# Side-chain replacements at a minibinder interface with an HD/PDEase domain protein

The binder covers a surface of helices and loops on an HD/PDEase domain-containing protein from Cyclobacteriaceae. The helices present leucine and phenylalanine side chains, while the adjoining loops mix nonpolar residues with asparagine and lysine.

Target sequence: MIDFEKIKQQIHHDILDQLPEYLTYHNPAHTEYVIEKSLFLAEVENVNKKDKELLRLAALFHDTGFIENPKNHEEIGCGIATDYLGDIISKEDLKKIHGMIMATKIPQSPTNQLERIIADADLEYLGTDDFERQGSALFEELKHFNPNFSEQAWNELQLTFLEKHHYHTEYCKKHRTPKKQENLQSVKKTLGLV

Starting binder sequence: SLTPDERYYIRYREAQALFAAGQEQAAIDALTRLLDDIFPAGDGSLSVILDVLYQLSDFEQKHARDLARRGEN

The two are predicted to dock like this:
Amino acid sequence: MIDFEKIKQQIHHDILDQLPEYLTYHNPAHTEYVIEKSLFLAEVENVNKKDKELLRLAALFHDTGFIENPKNHEEIGCGIATDYLGDIISKEDLKKIHGMIMATKIPQSPTNQLERIIADADLEYLGTDDFERQGSALFEELKHFNPNFSEQAWNELQLTFLEKHHYHTEYCKKHRTPKKQENLQSVKKTLGLV
Amino acid sequence: SLTPDERYYIRYREAQALFAAGQEQAAIDALTRLLDDIFPAGDGSLSVILDVLYQLSDFEQKHARDLARRGEN
């Protein structure tokens, strides 16, 4: 039997609470947000109890790789999930968790229901009123990695990303795409394109 | 022909080879120039930009540690 709260407490203690403070976007609050939104979408899609458990485990681990290296953090996170879960769950279930973690890698290419759910949960903010706040957090994080990263460059990056991104779940397509389009227009206005 | 991302990733991998060969500052300089080229062109994907940003930070940290180690000896 999987004790999710015990595993979550352990991962926060060992990894997520140890992340550098300059990770203003990829932080423990983001992990908790993705868990919450993944479970919300799973409820909407009538995902069974076992798959909800796998989904929240995948969400818990999906950014743990940042403790080692932001580059390839999704692959690193799969390895960390193996280290903590390999003796607790089946290899088949661990493979599902790995697939879900990899589905958060940009560009997102989810191949099944659970992967679509976590992919949308990870980028839900694009289609919410929280877009500017979360975007600013990511901009500050990226400026740590390159202090010369300008606001102009950031807005151009956001434009390209928003234009190429499409939600994968029917819920987000219906309920998040309209606000995402509003946020896209706001970025275009800032760039002087509309 | 090659897409913009494919051309950028060639330069990215060249910088990785420079670093692996011990030319750490040259690798850092190559990624810095790559980033400076991508933004004005406006045709770089989020994927290549993030890869370059993260790799540049990784190289800078490793290089700084290597310099400190040499300076201590």

All structures are computed, and each outcome is a prediction about binding rather than a measurement.

The 73-residue minibinder engages the target mainly through its third helix, which runs from target Leu157 and Phe161, past Leu142 and Phe145, to the loop carrying Pro70 and Lys71. Binder Tyr12 and Phe39 add contacts from the first and second helices. Each mutant is built from, and compared with, the best design so far, called the baseline.

## The third helix around target Phe145

The first mutant changes binder serine 57 to histidine, at a position where the serine rests against target Phe145. The replacement is predicted to improve binding, and His57 enters the baseline. Histidine keeps the same partner, and its ring probably offers the phenylalanine more surface than serine does. The gain comes even though binder Leu53 loses contact with target Leu142.

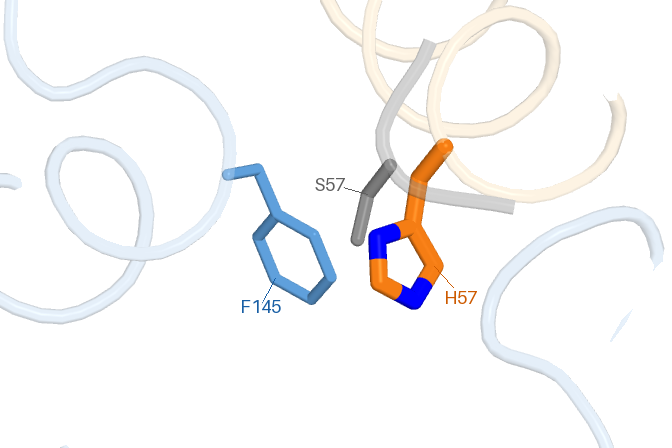
Binder serine 57 to histidine beside target Phe145, with the old side chain in gray, the new one in orange and the target residue in blue. Each close-up shows one of several predicted models, with close polar atoms joined by dashes; a bond that most other predictions lack is treated as absent in the text.

Binder Tyr54 lies against target Pro70, Lys71 and Phe145. Changing tyrosine 54 to asparagine is predicted to impair binding severely, so the tyrosine stays. The mutant cannot be placed reliably on the target. A short, polar amide presumably cannot span the space between the loop and Phe145 as an aromatic ring does.

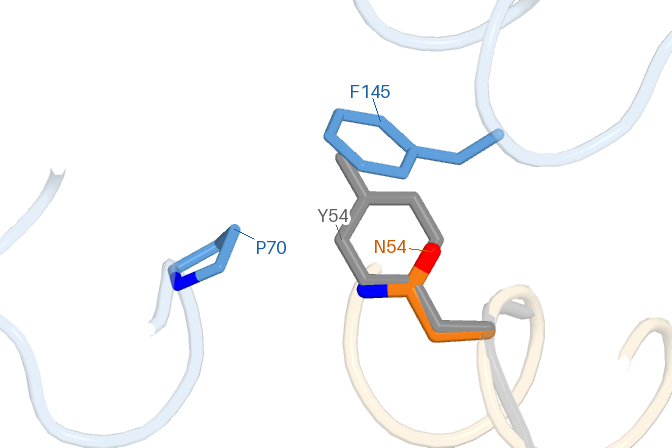
Binder tyrosine 54 to asparagine, with the old binder laid onto the new pose and target Pro70 and Phe145 drawn.

The next replacement, leucine 53 to tyrosine, alters a binder residue that touches target Asn146. It is predicted to impair binding greatly and is dropped. No dependable bound arrangement emerges, so contacts cannot show whether the ring or its hydroxyl is responsible.

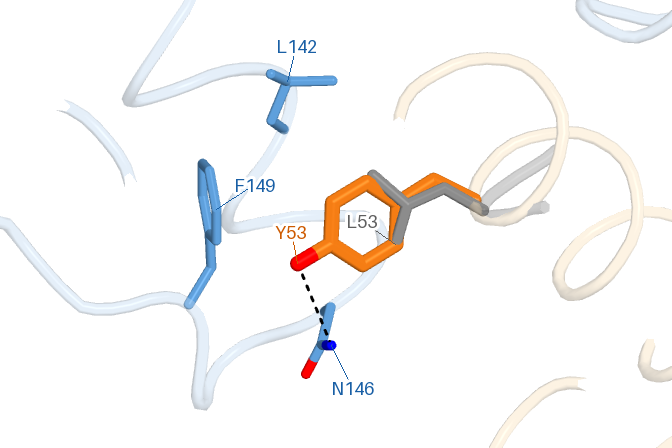
Binder leucine 53 to tyrosine, with target Leu142, Asn146 and Phe149.

Another mutant changes leucine 53 to phenylalanine, starting from the same contact with target Asn146. This is predicted to improve binding, and Phe53 is carried forward. The ring sits among target Leu142, Phe145, Asn146 and Phe149, apparently filling a largely nonpolar recess that leucine only partly occupies. Tyrosine differs only by its hydroxyl, which suggests that the recess lacks either room or a hydrogen-bond partner for that group.

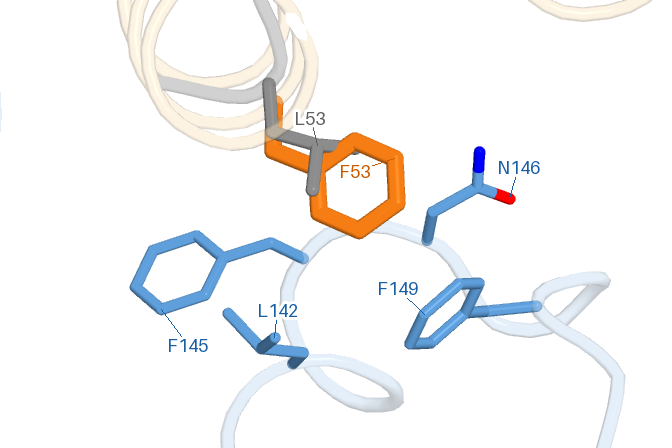
Binder leucine 53 to phenylalanine, with target Leu142, Phe145, Asn146 and Phe149.

Changing tyrosine 54 to phenylalanine removes the hydroxyl from the binder ring that meets target Pro70, Lys71 and Phe145. Predicted binding is essentially unchanged, and the baseline keeps Tyr54. Phenylalanine preserves those contacts and also reaches target Phe66. The ring therefore seems to do the work here, with little net contribution from the hydroxyl.

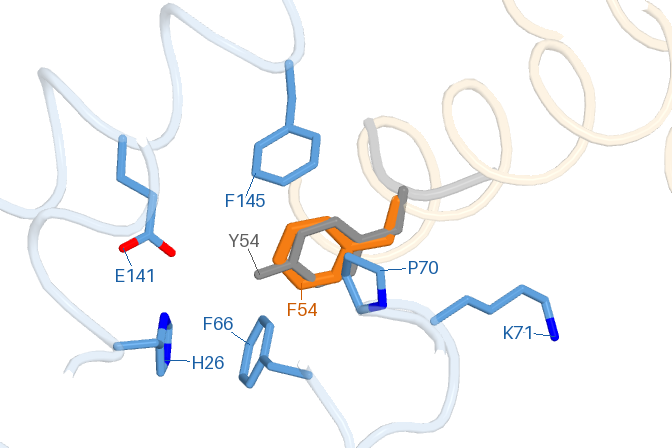
Binder tyrosine 54 to phenylalanine, with target residues including Phe66, Pro70, Lys71 and Phe145.

## The second helix against target Phe149 and Ala153

On the binder's second helix, Phe39 contacts target Phe149 and Ala153. The replacement of phenylalanine 39 to isoleucine is predicted to impair binding sharply and is not kept. Isoleucine touches the same residues, and the backbone of binder Asp43 gains a hydrogen bond to target Lys164. However, binder Phe53 loses target Phe145, and binder Gln55 loses target Lys71. The shorter, branched side chain may shift how the whole binder sits, at the expense of the third helix.

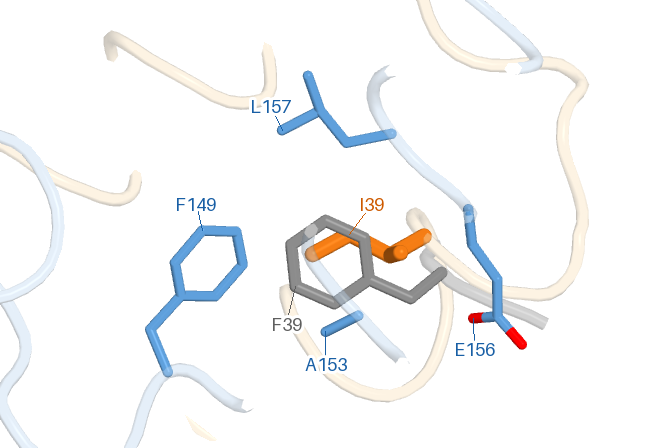
Binder phenylalanine 39 to isoleucine, with the old binder laid onto the new pose, near target Phe149, Ala153, Glu156 and Leu157.

## The middle of the third helix

In the baseline, binder Phe53 is surrounded by target Leu142, Phe145, Asn146 and Phe149. Changing phenylalanine 53 to valine is predicted to impair binding by a wide margin, and the baseline stands. Valine reaches only Phe145. It is nonpolar but probably too short to fill the recess.

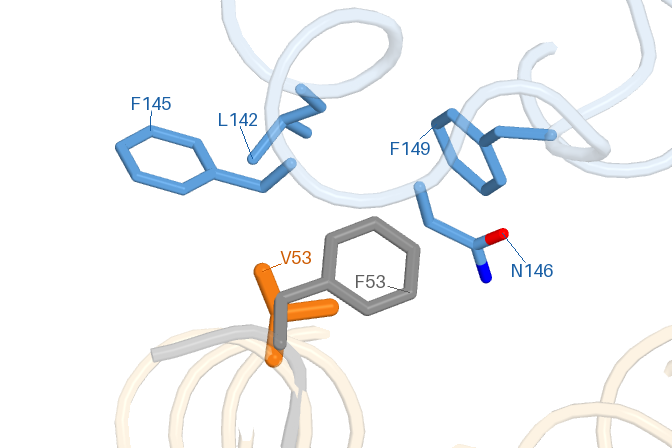
Binder phenylalanine 53 to valine, with target Leu142, Phe145, Asn146 and Phe149.

A further mutant, phenylalanine 53 to serine, replaces the same ring between target Leu142 and Phe149. It is predicted to impair binding heavily and is set aside. Serine only grazes target Phe145. Its small, polar side chain likely leaves most of this nonpolar surface uncovered.

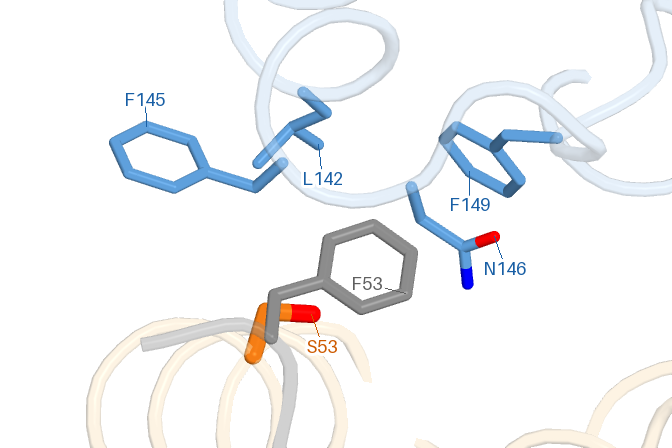
Binder phenylalanine 53 to serine, with target Leu142, Phe145, Asn146 and Phe149.

Changing phenylalanine 53 to methionine puts a flexible chain in place of the ring that contacts this target cluster. The mutant is predicted to impair binding, though less than valine or serine does, and Phe53 remains. Methionine retains contact only with target Phe149. Its length and nonpolar character may compensate in part, but it lacks the broad, rigid face of phenylalanine.

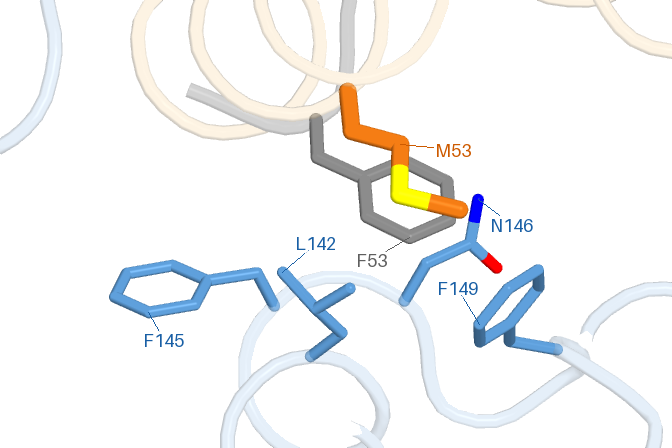
Binder phenylalanine 53 to methionine, with target Leu142, Phe145, Asn146 and Phe149.

At the adjacent binder position, tyrosine 54 to leucine replaces the ring lying against target Pro70, Lys71 and Phe145. This is predicted to impair binding strongly, so Tyr54 is retained. The modelling gives no trustworthy placement for the mutant. Taken with asparagine and phenylalanine, the result suggests that this site needs a flat aromatic group and that hydrophobicity alone is insufficient.

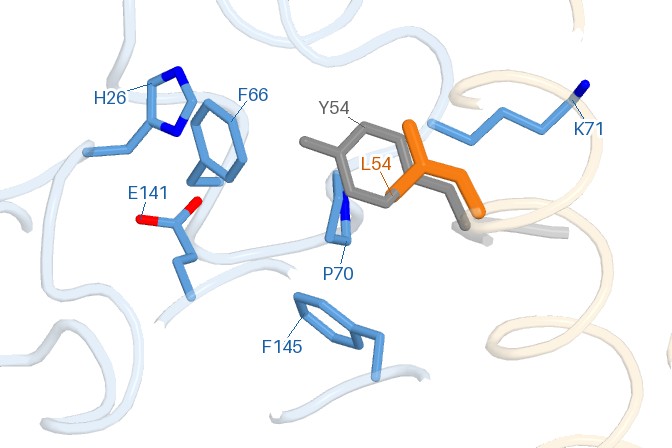
Binder tyrosine 54 to leucine, with target residues including Phe66, Pro70, Lys71 and Phe145.

## The flanks near target Asn146 and Leu157

Binder Leu56 has no persistent contact with the target. Changing leucine 56 to arginine is predicted to improve binding, and Arg56 joins the baseline. The arginine forms a hydrogen bond to target Asn146. Its long side chain, tipped with hydrogen-bond donors, probably exploits a polar partner at the edge of the nonpolar patch that leucine cannot use.

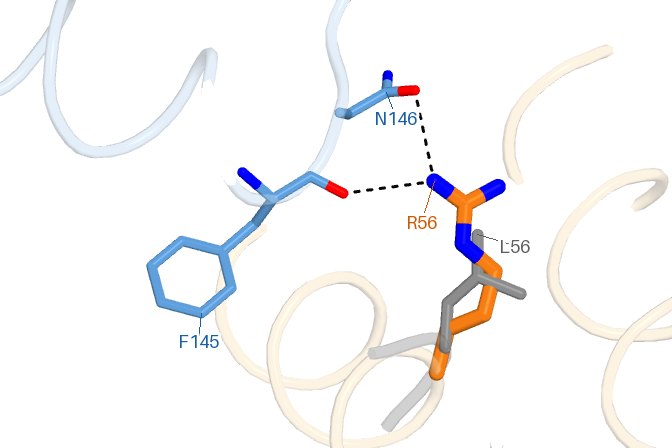
Binder leucine 56 to arginine, with target Phe145 and Asn146.

Nearer the start of the third helix, binder Ile49 leans on target Leu157. The replacement of isoleucine 49 to valine is predicted to improve binding and is adopted. Valine maintains that contact, and binder Leu46 regains a contact with Leu157 that it has in the starting design. Trimming the side chain by one carbon may let this end of the helix settle closer to the target.

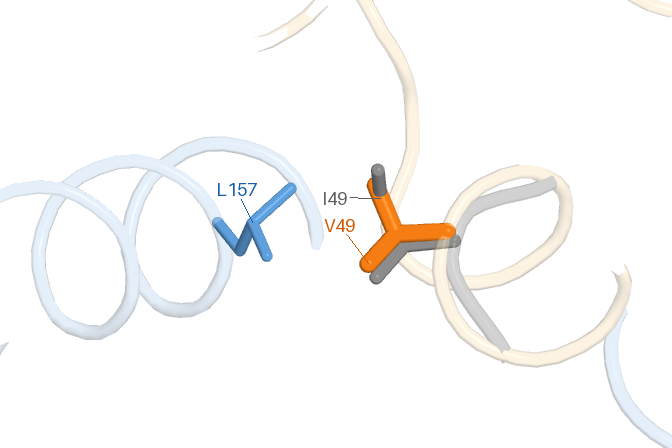
Binder isoleucine 49 to valine, with target Leu157.

Farther along the helix, glutamate 60 to arginine reverses the charge of a binder residue with no stable target partner. The mutant is predicted to improve binding and becomes the baseline. Arg60 itself only brushes target Phe145, but binder Arg56 gains a hydrogen bond to the Phe145 backbone, and binder His57 now meets target Pro70. The benefit may be indirect: a glutamate one helical turn away could hold Arg56 back, and its removal could free that arginine to face the target.

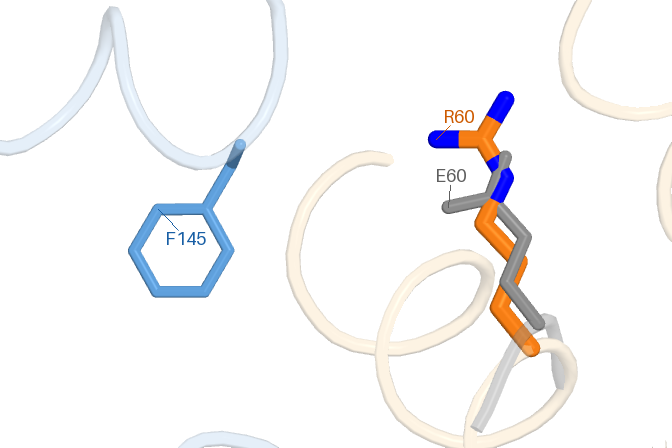
Binder glutamate 60 to arginine, with target Phe145.

## The core at target Leu142 and the adjoining rim

Binder Leu50 sits against target Ile106 and Leu142. Changing leucine 50 to tyrosine is predicted to impair binding drastically, and the leucine is kept. Without a reliable model of the complex, the new contacts are unknown. A plausible explanation is that the longer ring and its polar tip do not fit a nonpolar space already filled by leucine.

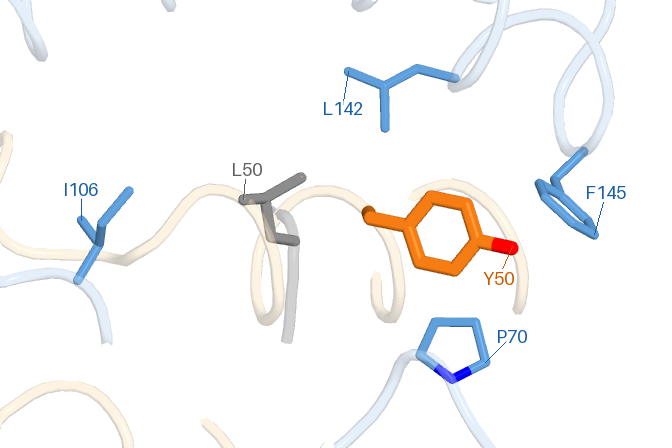
Binder leucine 50 to tyrosine, with target Pro70, Ile106, Leu142 and Phe145.

Binder Arg56 forms hydrogen bonds to target Asn146 and the backbone of target Phe145. The replacement of arginine 56 to histidine is predicted to impair binding greatly and is not carried forward. His56 makes no lasting target contact, probably because it is too short. Binder Arg60 takes over the bond to the Phe145 backbone, but binder His57 loses target Pro70, and binder Asp58 loses its hydrogen bond to target Asn69. The neighboring arginine thus appears unable to make up for the loss.

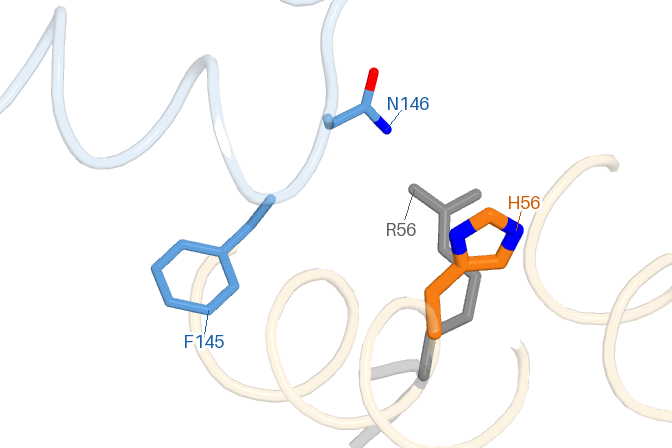
Binder arginine 56 to histidine, with target Phe145 and Asn146.

## The whole interface

The best design of the series combines serine 57 to histidine, leucine 53 to phenylalanine, leucine 56 to arginine, isoleucine 49 to valine and glutamate 60 to arginine. Together these replacements, all on the third helix, are predicted to improve binding greatly over the start, and the interface is modelled with confidence.

Final binder sequence: SLTPDERYYIRYREAQALFAAGQEQAAIDALTRLLDDIFPAGDGSLSVVLDVFYQRHDFRQKHARDLARRGEN

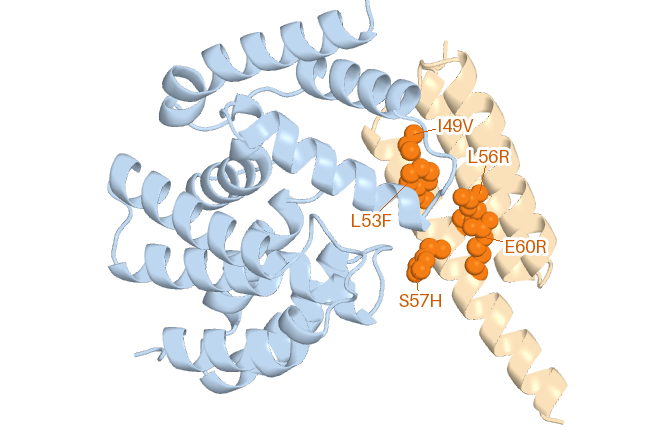
The final complex, with the target in pale blue, the binder in pale orange and side chains that differ from the start as orange spheres.

The predictions favor a binder with an aromatic center: phenylalanine at position 53 among target Leu142, Phe145 and Phe149, and tyrosine or phenylalanine at position 54 against target Pro70, Lys71 and Phe145. In support, they favor binder Phe39 on target Phe149 and Ala153, binder Leu50 on target Ile106 and Leu142, and a compact valine at position 49 beside target Leu157. At the rim, they favor arginine at position 56 for hydrogen bonds to target Asn146 and the Phe145 backbone, histidine at 57 for ring contact, and arginine at 60, probably for its effect on its neighbors.

On the same evidence, a binder should avoid nonaromatic side chains at 53 and 54, tyrosine at 50 or 53, isoleucine at 39 and histidine at 56.